The binder covered a mostly helical surface of the SpoOB alpha-helical domain-containing protein from Virgibacillus, where leucines, methionines and aromatic rings lay among charged side chains. All structures and binding effects described here were predicted by a model, and none was measured.

Target sequence: MGGIMVEKDVVQALQHYRHDLMNDLQIVQGYLSMGKADKAEAKVKEWMEYFNEERKLMSLKAPSFILWVIQFNSRYENFRLSYTIHTENKDLQKIDEKLVEQCNHIMEDFINTSNDQELYNLKLKLSLTENPSKINVRICLDHEKENINSGNMDENIEIMLIG

Starting minibinder, 73 residues: PKFFKGVDPTMQILLLADAYFLAKLGVSDDMLDRIARRIYEANRDSLERAGMTFERFRREFRENYRDFRRWLQ

Backbone model:
Amino acid sequence: MGGIMVEKDVVQALQHYRHDLMNDLQIVQGYLSMGKADKAEAKVKEWMEYFNEERKLMSLKAPSFILWVIQFNSRYENFRLSYTIHTENKDLQKIDEKLVEQCNHIMEDFINTSNDQELYNLKLKLSLTENPSKINVRICLDHEKENINSGNMDENIEIMLIG
Amino acid sequence: PKFFKGVDPTMQILLLADAYFLAKLGVSDDMLDRIARRIYEANRDSLERAGMTFERFRREFRENYRDFRRWLQ
């Protein structure tokens, strides 16, 4: 049992997930009760896009990184993470730990410049580069949710897939 | 379909979501069983009213977990 997940932490993460899901279900239920089927359908479509991104994330063969993403919102109380994956056909197994290390360094930088009374919505993007032996990792403020008092949080790094 | 027949529909959704979340993490069989027991105990009154024994619950919960694991690849 290498890399033991403590049962208490798993249960805590599950409770957060359950709470968020219940809120989303209440939104859909509210639209349906008001006869707004088009808004309910739009919300469901939003969920389908979210689940499709999760499938891409799971396909990376990067268990430590996957866990880092899943636990992000419970670990960083002043930050919320969304993500887009454009590297779904790449095997990231050999850089899994390095990817987590780099993401942690980026978050250390963001924490050092953050206001603990602000909520920051971040976006993580994994993308291909012109060099097929590299991927790009970008973590930045979500432009569509940026507030007027947001700091400038934008880190962009490249990681070699071999070694 | 193994979706906890007899249980309140909102509870069915939440139980399926629990299995899905655990499938994303990829927990051990022992952890899966321990968490299934905690979920059953936390909801014992409503699950027993639905005629759901722990053994049936554990079997269905594990089956859904495995289905989600296959879907996630």

The binder's first helix supplied most of the starting interface, through Leu14, Asp18, Tyr20, Phe21, Lys24 and Leu25. Its second helix met target Glu7, Val10 and Val11, and its third set Trp71 against target Arg55. Each design was compared with its parent, the best design up to that point.

## Design 1: position 21

Leucine went in place of the binder's Phe21, which had rested against target Ala13, Leu14, Tyr17 and Ile70. The design ranked lower than the parent and gave no reliable pose. In this setting, the smaller leucine may have filled the nonpolar site less well.

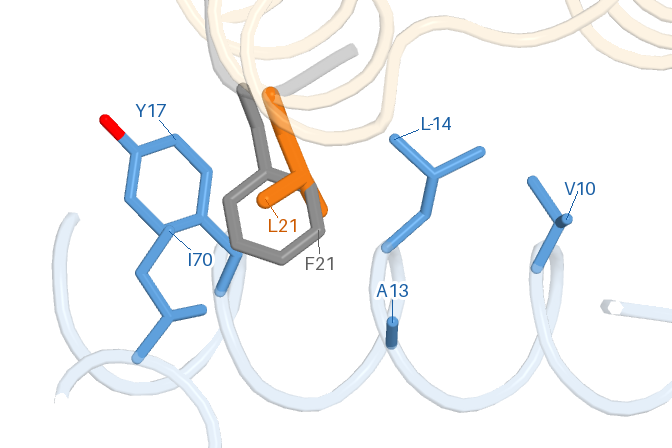
Leucine (orange) in place of Phe21 (gray), with target Ala13, Leu14, Tyr17 and Ile70 in blue. Dashes in these pictures mark polar contacts in a single prediction; the discussion ignores those that don't recur across predictions.

## Design 2: position 25

Aspartate in place of the binder's Leu25 changed a residue that touched target Met5 and Ile70. The edit was predicted to be very harmful, and the binder could not be placed with confidence. Burying a charge among hydrophobic side chains was probably costly.

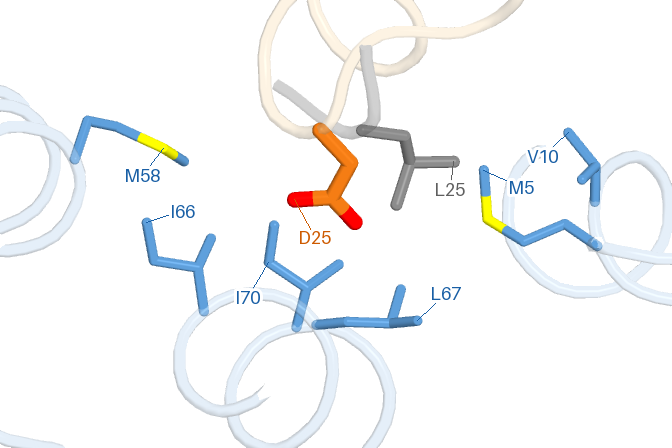
Aspartate in place of Leu25, overlaid on the parent's pose near target Met5, Ile66 and Ile70.

## Design 3: positions 13, 14 and 15

The first helix took arginine in place of Ile13, aspartate in place of Leu14 and isoleucine in place of Leu15. Binder Leu14 had lain against target Arg18 and Met22, while positions 13 and 15 grazed target Leu25 and Arg18, respectively. This design scored far below the parent, with no dependable pose. The new charges may have spoiled nonpolar packing.

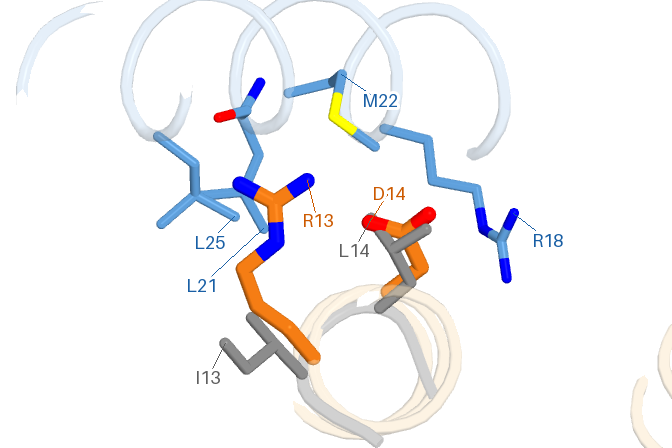
Aspartate in place of Leu14 and arginine in place of Ile13, overlaid on the parent's pose near target Arg18, Met22 and Leu25.

## Design 4: positions 18, 24 and 31

The edits were tryptophan in place of Asp18, isoleucine in place of Lys24 and lysine in place of Met31. Asp18 and Lys24 had formed salt bridges with target Arg18 and Glu54, and Met31 had touched target Glu7. Predicted binding was much worse and the pose uncertain. Losing both bridges while adding a bulky ring may have contributed.

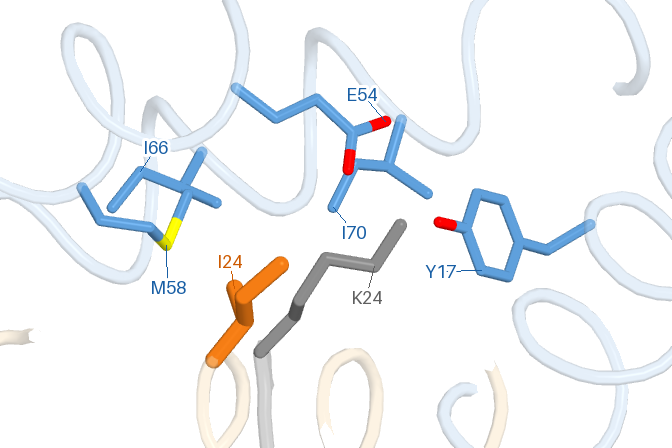
Isoleucine in place of Lys24, near target Glu54, Met58 and Ile70.

## Design 5: positions 17 and 22

Serine in place of Ala17 and aspartate in place of Leu22 altered two light contacts of the first helix, the former with target Tyr17 and Leu21, the latter with target Val10. The design ranked far lower and lacked a trustworthy pose. Even these glancing contacts may have been too enclosed for polar groups.

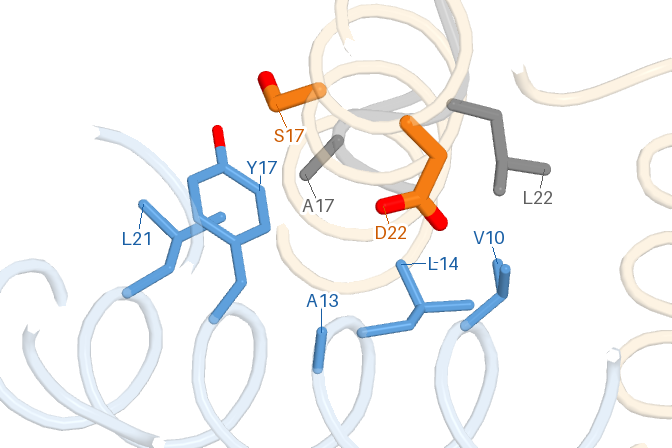
Serine in place of Ala17 and aspartate in place of Leu22, overlaid on the parent's pose near target Val10, Tyr17 and Leu21.

## Design 6: positions 18, 24 and 27

The binder received proline in place of Asp18, isoleucine in place of Lys24 and glutamate in place of Val27. Asp18 and Lys24 had paired with target Arg18 and Glu54, whereas Val27, in a loop, had no steady partner. By the score the design was far inferior, and its placement was unresolved. Proline, which lacks a backbone amide hydrogen, may have disrupted the first helix.

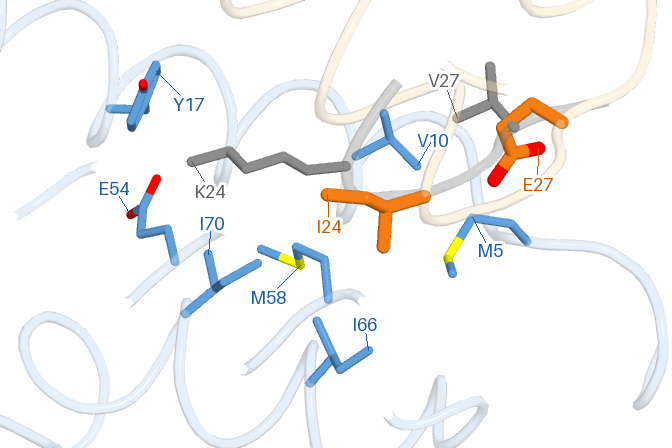
Isoleucine in place of Lys24 and glutamate in place of Val27, near target Met5, Glu54 and Met58.

## Design 7: positions 10, 20 and 31

Asparagine went in place of Thr10, and arginine in place of both Tyr20 and Met31. Thr10 had no lasting contact, Tyr20 touched target Phe51 and hydrogen-bonded to target Glu54, and Met31 met target Glu7. Together the edits were predicted to be very harmful, leaving no credible pose. The arginines were perhaps poor substitutes for aromatic and nonpolar packing.

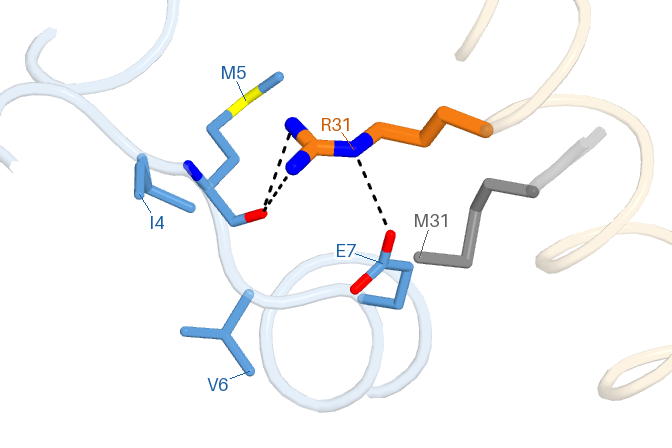
Arginine in place of Met31, near target Met5, Val6 and Glu7.

## Design 8: positions 17, 18 and 24

This design had leucine in place of Ala17, asparagine in place of Asp18 and serine in place of Lys24. Ala17 had brushed target Tyr17 and Leu21, and the others had bridged to target Arg18 and Glu54. It scored far below the parent, without a settled pose. Crowding at position 17 and lost charge pairing were both possible causes.

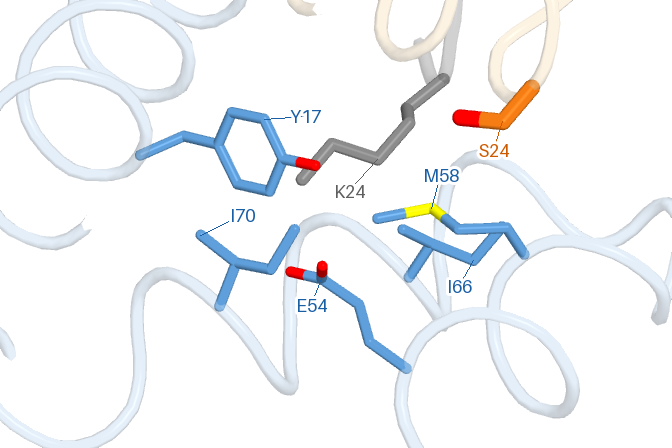
Serine in place of Lys24, near target Glu54, Met58 and Ile70.

## Design 9: positions 17 and 21

Glycine went in place of Ala17, which skimmed target Tyr17 and Leu21, and methionine in place of Phe21, which sat against target Ala13, Leu14, Tyr17 and Ile70. The design ranked higher and became the parent. Both positions kept their partners, while binder Leu22, Ile35 and Trp71 gained contacts with target Leu14, Glu7 and Phe51, respectively. Less bulk may have let the helices settle closer, though neither edit was tested alone.

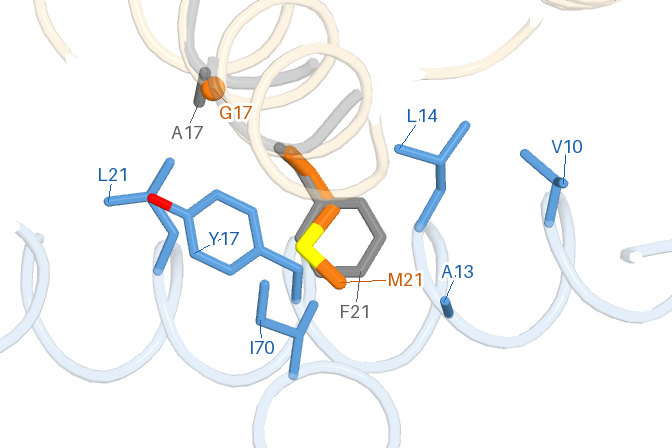
Methionine in place of Phe21 and glycine in place of Ala17, near target Leu14, Tyr17 and Leu21.

## Design 10: positions 18 and 24

Methionine in place of Asp18 and tyrosine in place of Lys24 replaced the salt-bridge partners of target Arg18 and Glu54. The design was predicted to bind much worse, and no reliable pose emerged. Tyrosine may have been too bulky here, and methionine offered the target's arginine no countercharge.

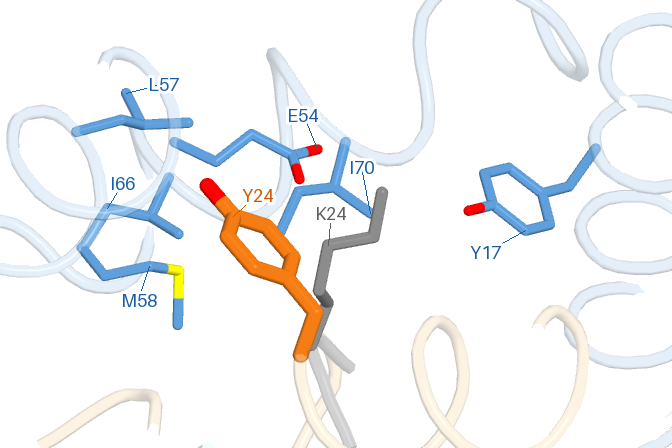
Tyrosine in place of Lys24, overlaid on the parent's pose near target Glu54, Met58 and Ile66.

## Design 11: positions 21, 22 and 31

The edits were leucine in place of Met21, tryptophan in place of Leu22 and valine in place of Met31. Met21 had occupied the site around target Tyr17, Leu22 had touched target Leu14, and Met31 had covered target Glu7 and Val10. The design ranked far lower, with an uncertain pose. Crowding by tryptophan was a plausible but unproven cause.

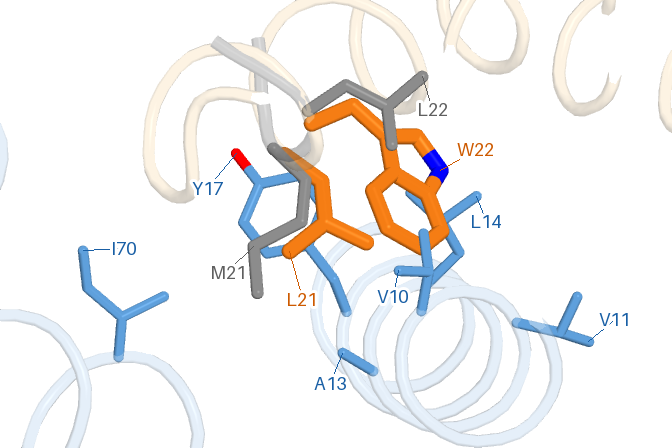
Leucine in place of Met21 and tryptophan in place of Leu22, overlaid on the parent's pose near target Val10, Leu14 and Tyr17.

## Design 12: position 24

Glycine went in place of Lys24, which had leaned on target Glu54 and formed a salt bridge with it. This design scored far above the parent and was carried forward. Gly24 only grazed target Met58 and Ile66, but binder Tyr20 and Met21 both reached that methionine, and Tyr20 also met target Tyr17. Removing the long side chain probably allowed closer hydrophobic packing, outweighing the loss of the bridge and of Tyr20's hydrogen bond to target Glu54.

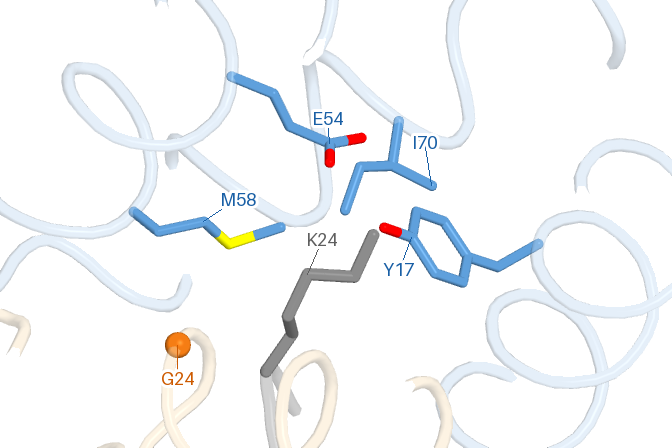
Glycine in place of Lys24, near target Tyr17, Glu54 and Met58.

## Design 13: positions 18, 20 and 24

The first helix took glutamate in place of Asp18 and arginine in place of both Tyr20 and Gly24. Asp18 had paired with target Arg18, Tyr20 had lain against target Tyr17, Phe51 and Met58, and Gly24 had skimmed target Met58 and Ile66. The result was far inferior by the score and could not be confidently placed. Long, charged side chains probably fitted the hydrophobic patch poorly.

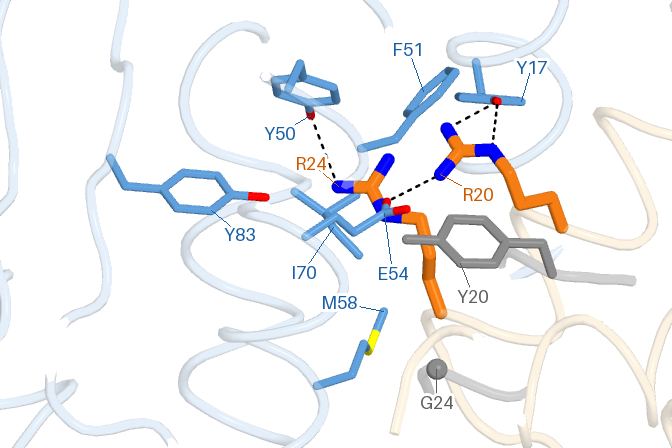
Arginine in place of Tyr20 and Gly24, near target Tyr17, Phe51, Glu54 and Met58.

## Design 14: positions 7, 24 and 70

Isoleucine went in place of Val7, and alanine in place of both Gly24 and Arg70. Of these binder residues only Gly24 had touched the target, lightly, at Met58 and Ile66. The design ranked lower, although Ala24 pressed on target Met58 and binder Val27 reached target Val10. Even a methyl group may have held the helix away, but the other edits could also have mattered.

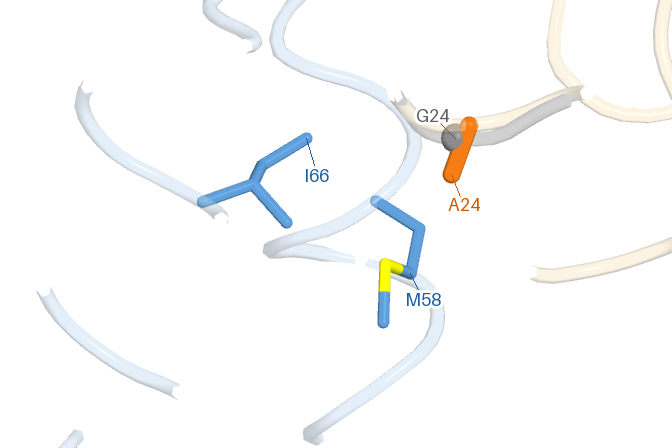
Alanine in place of Gly24, near target Met58 and Ile66.

## Design 15: position 71

Tyrosine in place of Trp71 changed the third helix's contact with target Phe51 and Arg55. The edit was predicted to be harmful. Tyrosine kept only the arginine contact, and binder Tyr20 and Ile35 lost target Tyr17 and Glu7. The larger tryptophan ring was probably better able to span both partners.

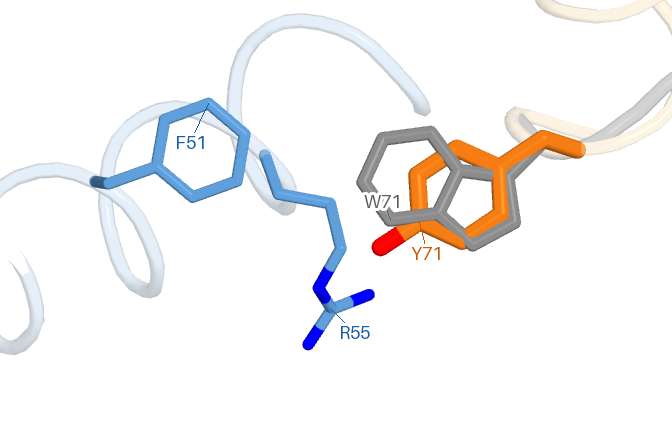
Tyrosine in place of Trp71, near target Phe51 and Arg55.

## Design 16: positions 14 and 34

Glutamate went in place of both Leu14 and Arg34 of the binder. The leucine had nestled against target Arg18, Leu21 and Met22, and the arginine had formed a salt bridge with target Glu7. The design scored far below the parent and had no dependable pose. Likely causes were lost hydrophobic packing and repulsion from target Glu7.

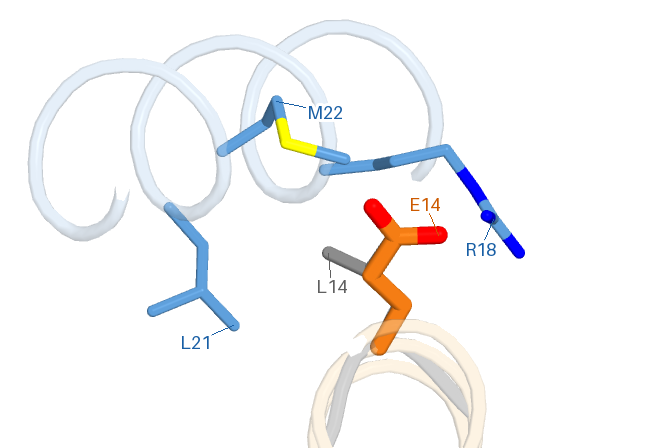
Glutamate in place of Leu14, overlaid on the parent's pose near target Arg18, Leu21 and Met22.

## Design 17: positions 25 and 35

The binder took methionine in place of Leu25, which touched target Met5, Val10, Ile66 and Leu67, and tyrosine in place of Ile35, which touched target Glu7, Val10 and Val11. Predicted binding was much worse. Both new residues met target Leu14, but Met25 lost target Ile66 and Leu67, Tyr35 lost the isoleucine's partners, and binder Arg38 no longer bridged to target Glu7. The changed shapes may have pushed this end of the interface out of register.

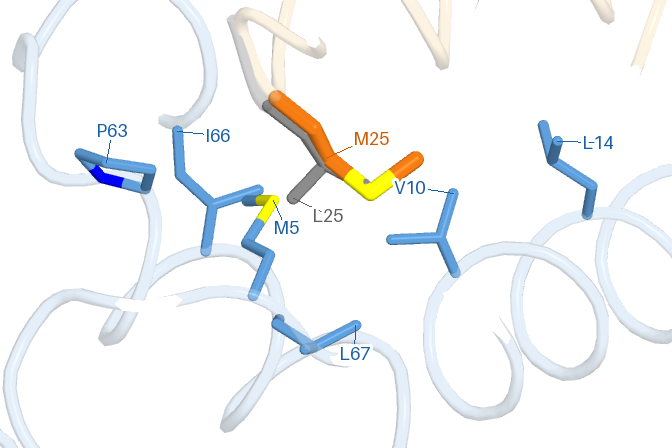
Methionine in place of Leu25, with target Met5, Val10, Leu14, Ile66 and Leu67.

## Design 18: position 18

Glutamate in place of Asp18 lengthened the salt-bridge partner of target Arg18. The design ranked about level with the parent, which was retained. Glu18 lay against target Leu14 without the bridge, and binder Asn43 hydrogen-bonded to target Arg18. These gains may have been offset by the missing bridge and by packing lost at binder Ile13, Tyr20 and Ile35.

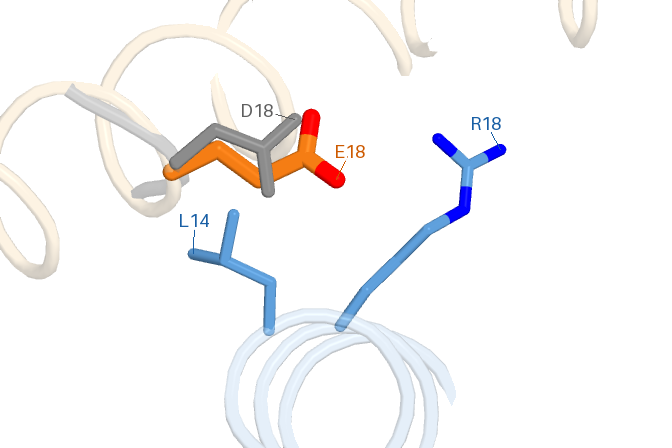
Glutamate in place of Asp18, near target Leu14 and Arg18.

## Design 19: positions 13, 18 and 21

The edits were valine in place of Ile13, glutamate in place of Asp18 and leucine in place of Met21. Ile13 had touched target Leu21 and Leu25, Asp18 had paired with target Arg18, and Met21 had met target Leu14, Tyr17 and Met58. The design scored above the parent, and all three edits were kept.

Binder Leu21 added target Ala13 and Ile70, Glu18 held the bridge while touching target Leu14, and Val13 kept only target Leu25. Leucine at 21 had ranked lower in the starting design, so its fit may have depended on the neighbouring edits, including the two glycines. No single edit could be credited.

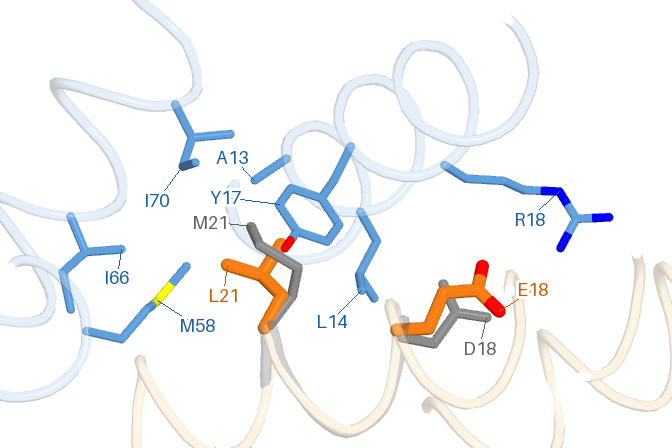
Leucine in place of Met21 and glutamate in place of Asp18, near target Leu14, Tyr17, Arg18 and Met58.

## What the predictions favored

The best design was design 19, which ranked far above the start and carried Val13, Gly17, Glu18, Leu21 and Gly24.

Final sequence: PKFFKGVDPTMQVLLLGEAYLLAGLGVSDDMLDRIARRIYEANRDSLERAGMTFERFRREFRENYRDFRRWLQ

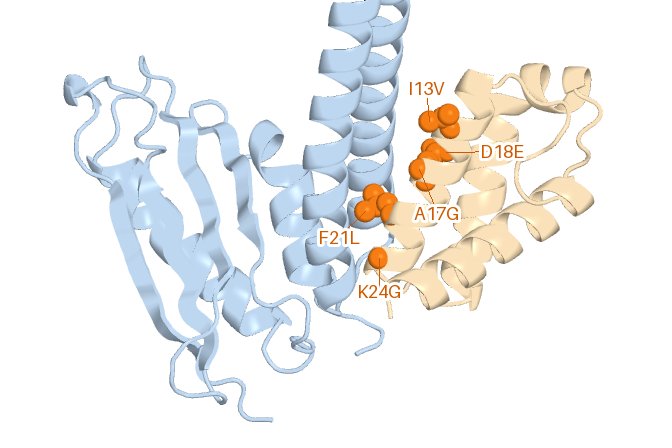
The final complex, with the target pale blue, the binder pale orange and side chains that differ from the start as orange spheres.

The predictions favored a close-fitting, largely nonpolar first helix. Binder Leu14 covered target Leu21 and Met22, binder Tyr20 met target Phe51 and Met58, binder Leu21 filled the site around target Leu14 and Tyr17, and binder Leu25 reached target Met5, Ile66 and Leu67. Glycine at 24 gave the clearest single gain, while glycine at 17 was supported only in combination.

Around this core, the favored designs had an acidic residue at 18 facing target Arg18, arginines at 34 and 38 facing target Glu7, nonpolar residues at 31 and 35 over target Val10, and tryptophan at 71. The predictions argued directly against aspartate at 25 and tyrosine at 71. Less certainly, because the edits came in groups, they argued against charges at 14, 20 and 22, proline within the first helix, and added bulk at 17, 22, 24 and 35.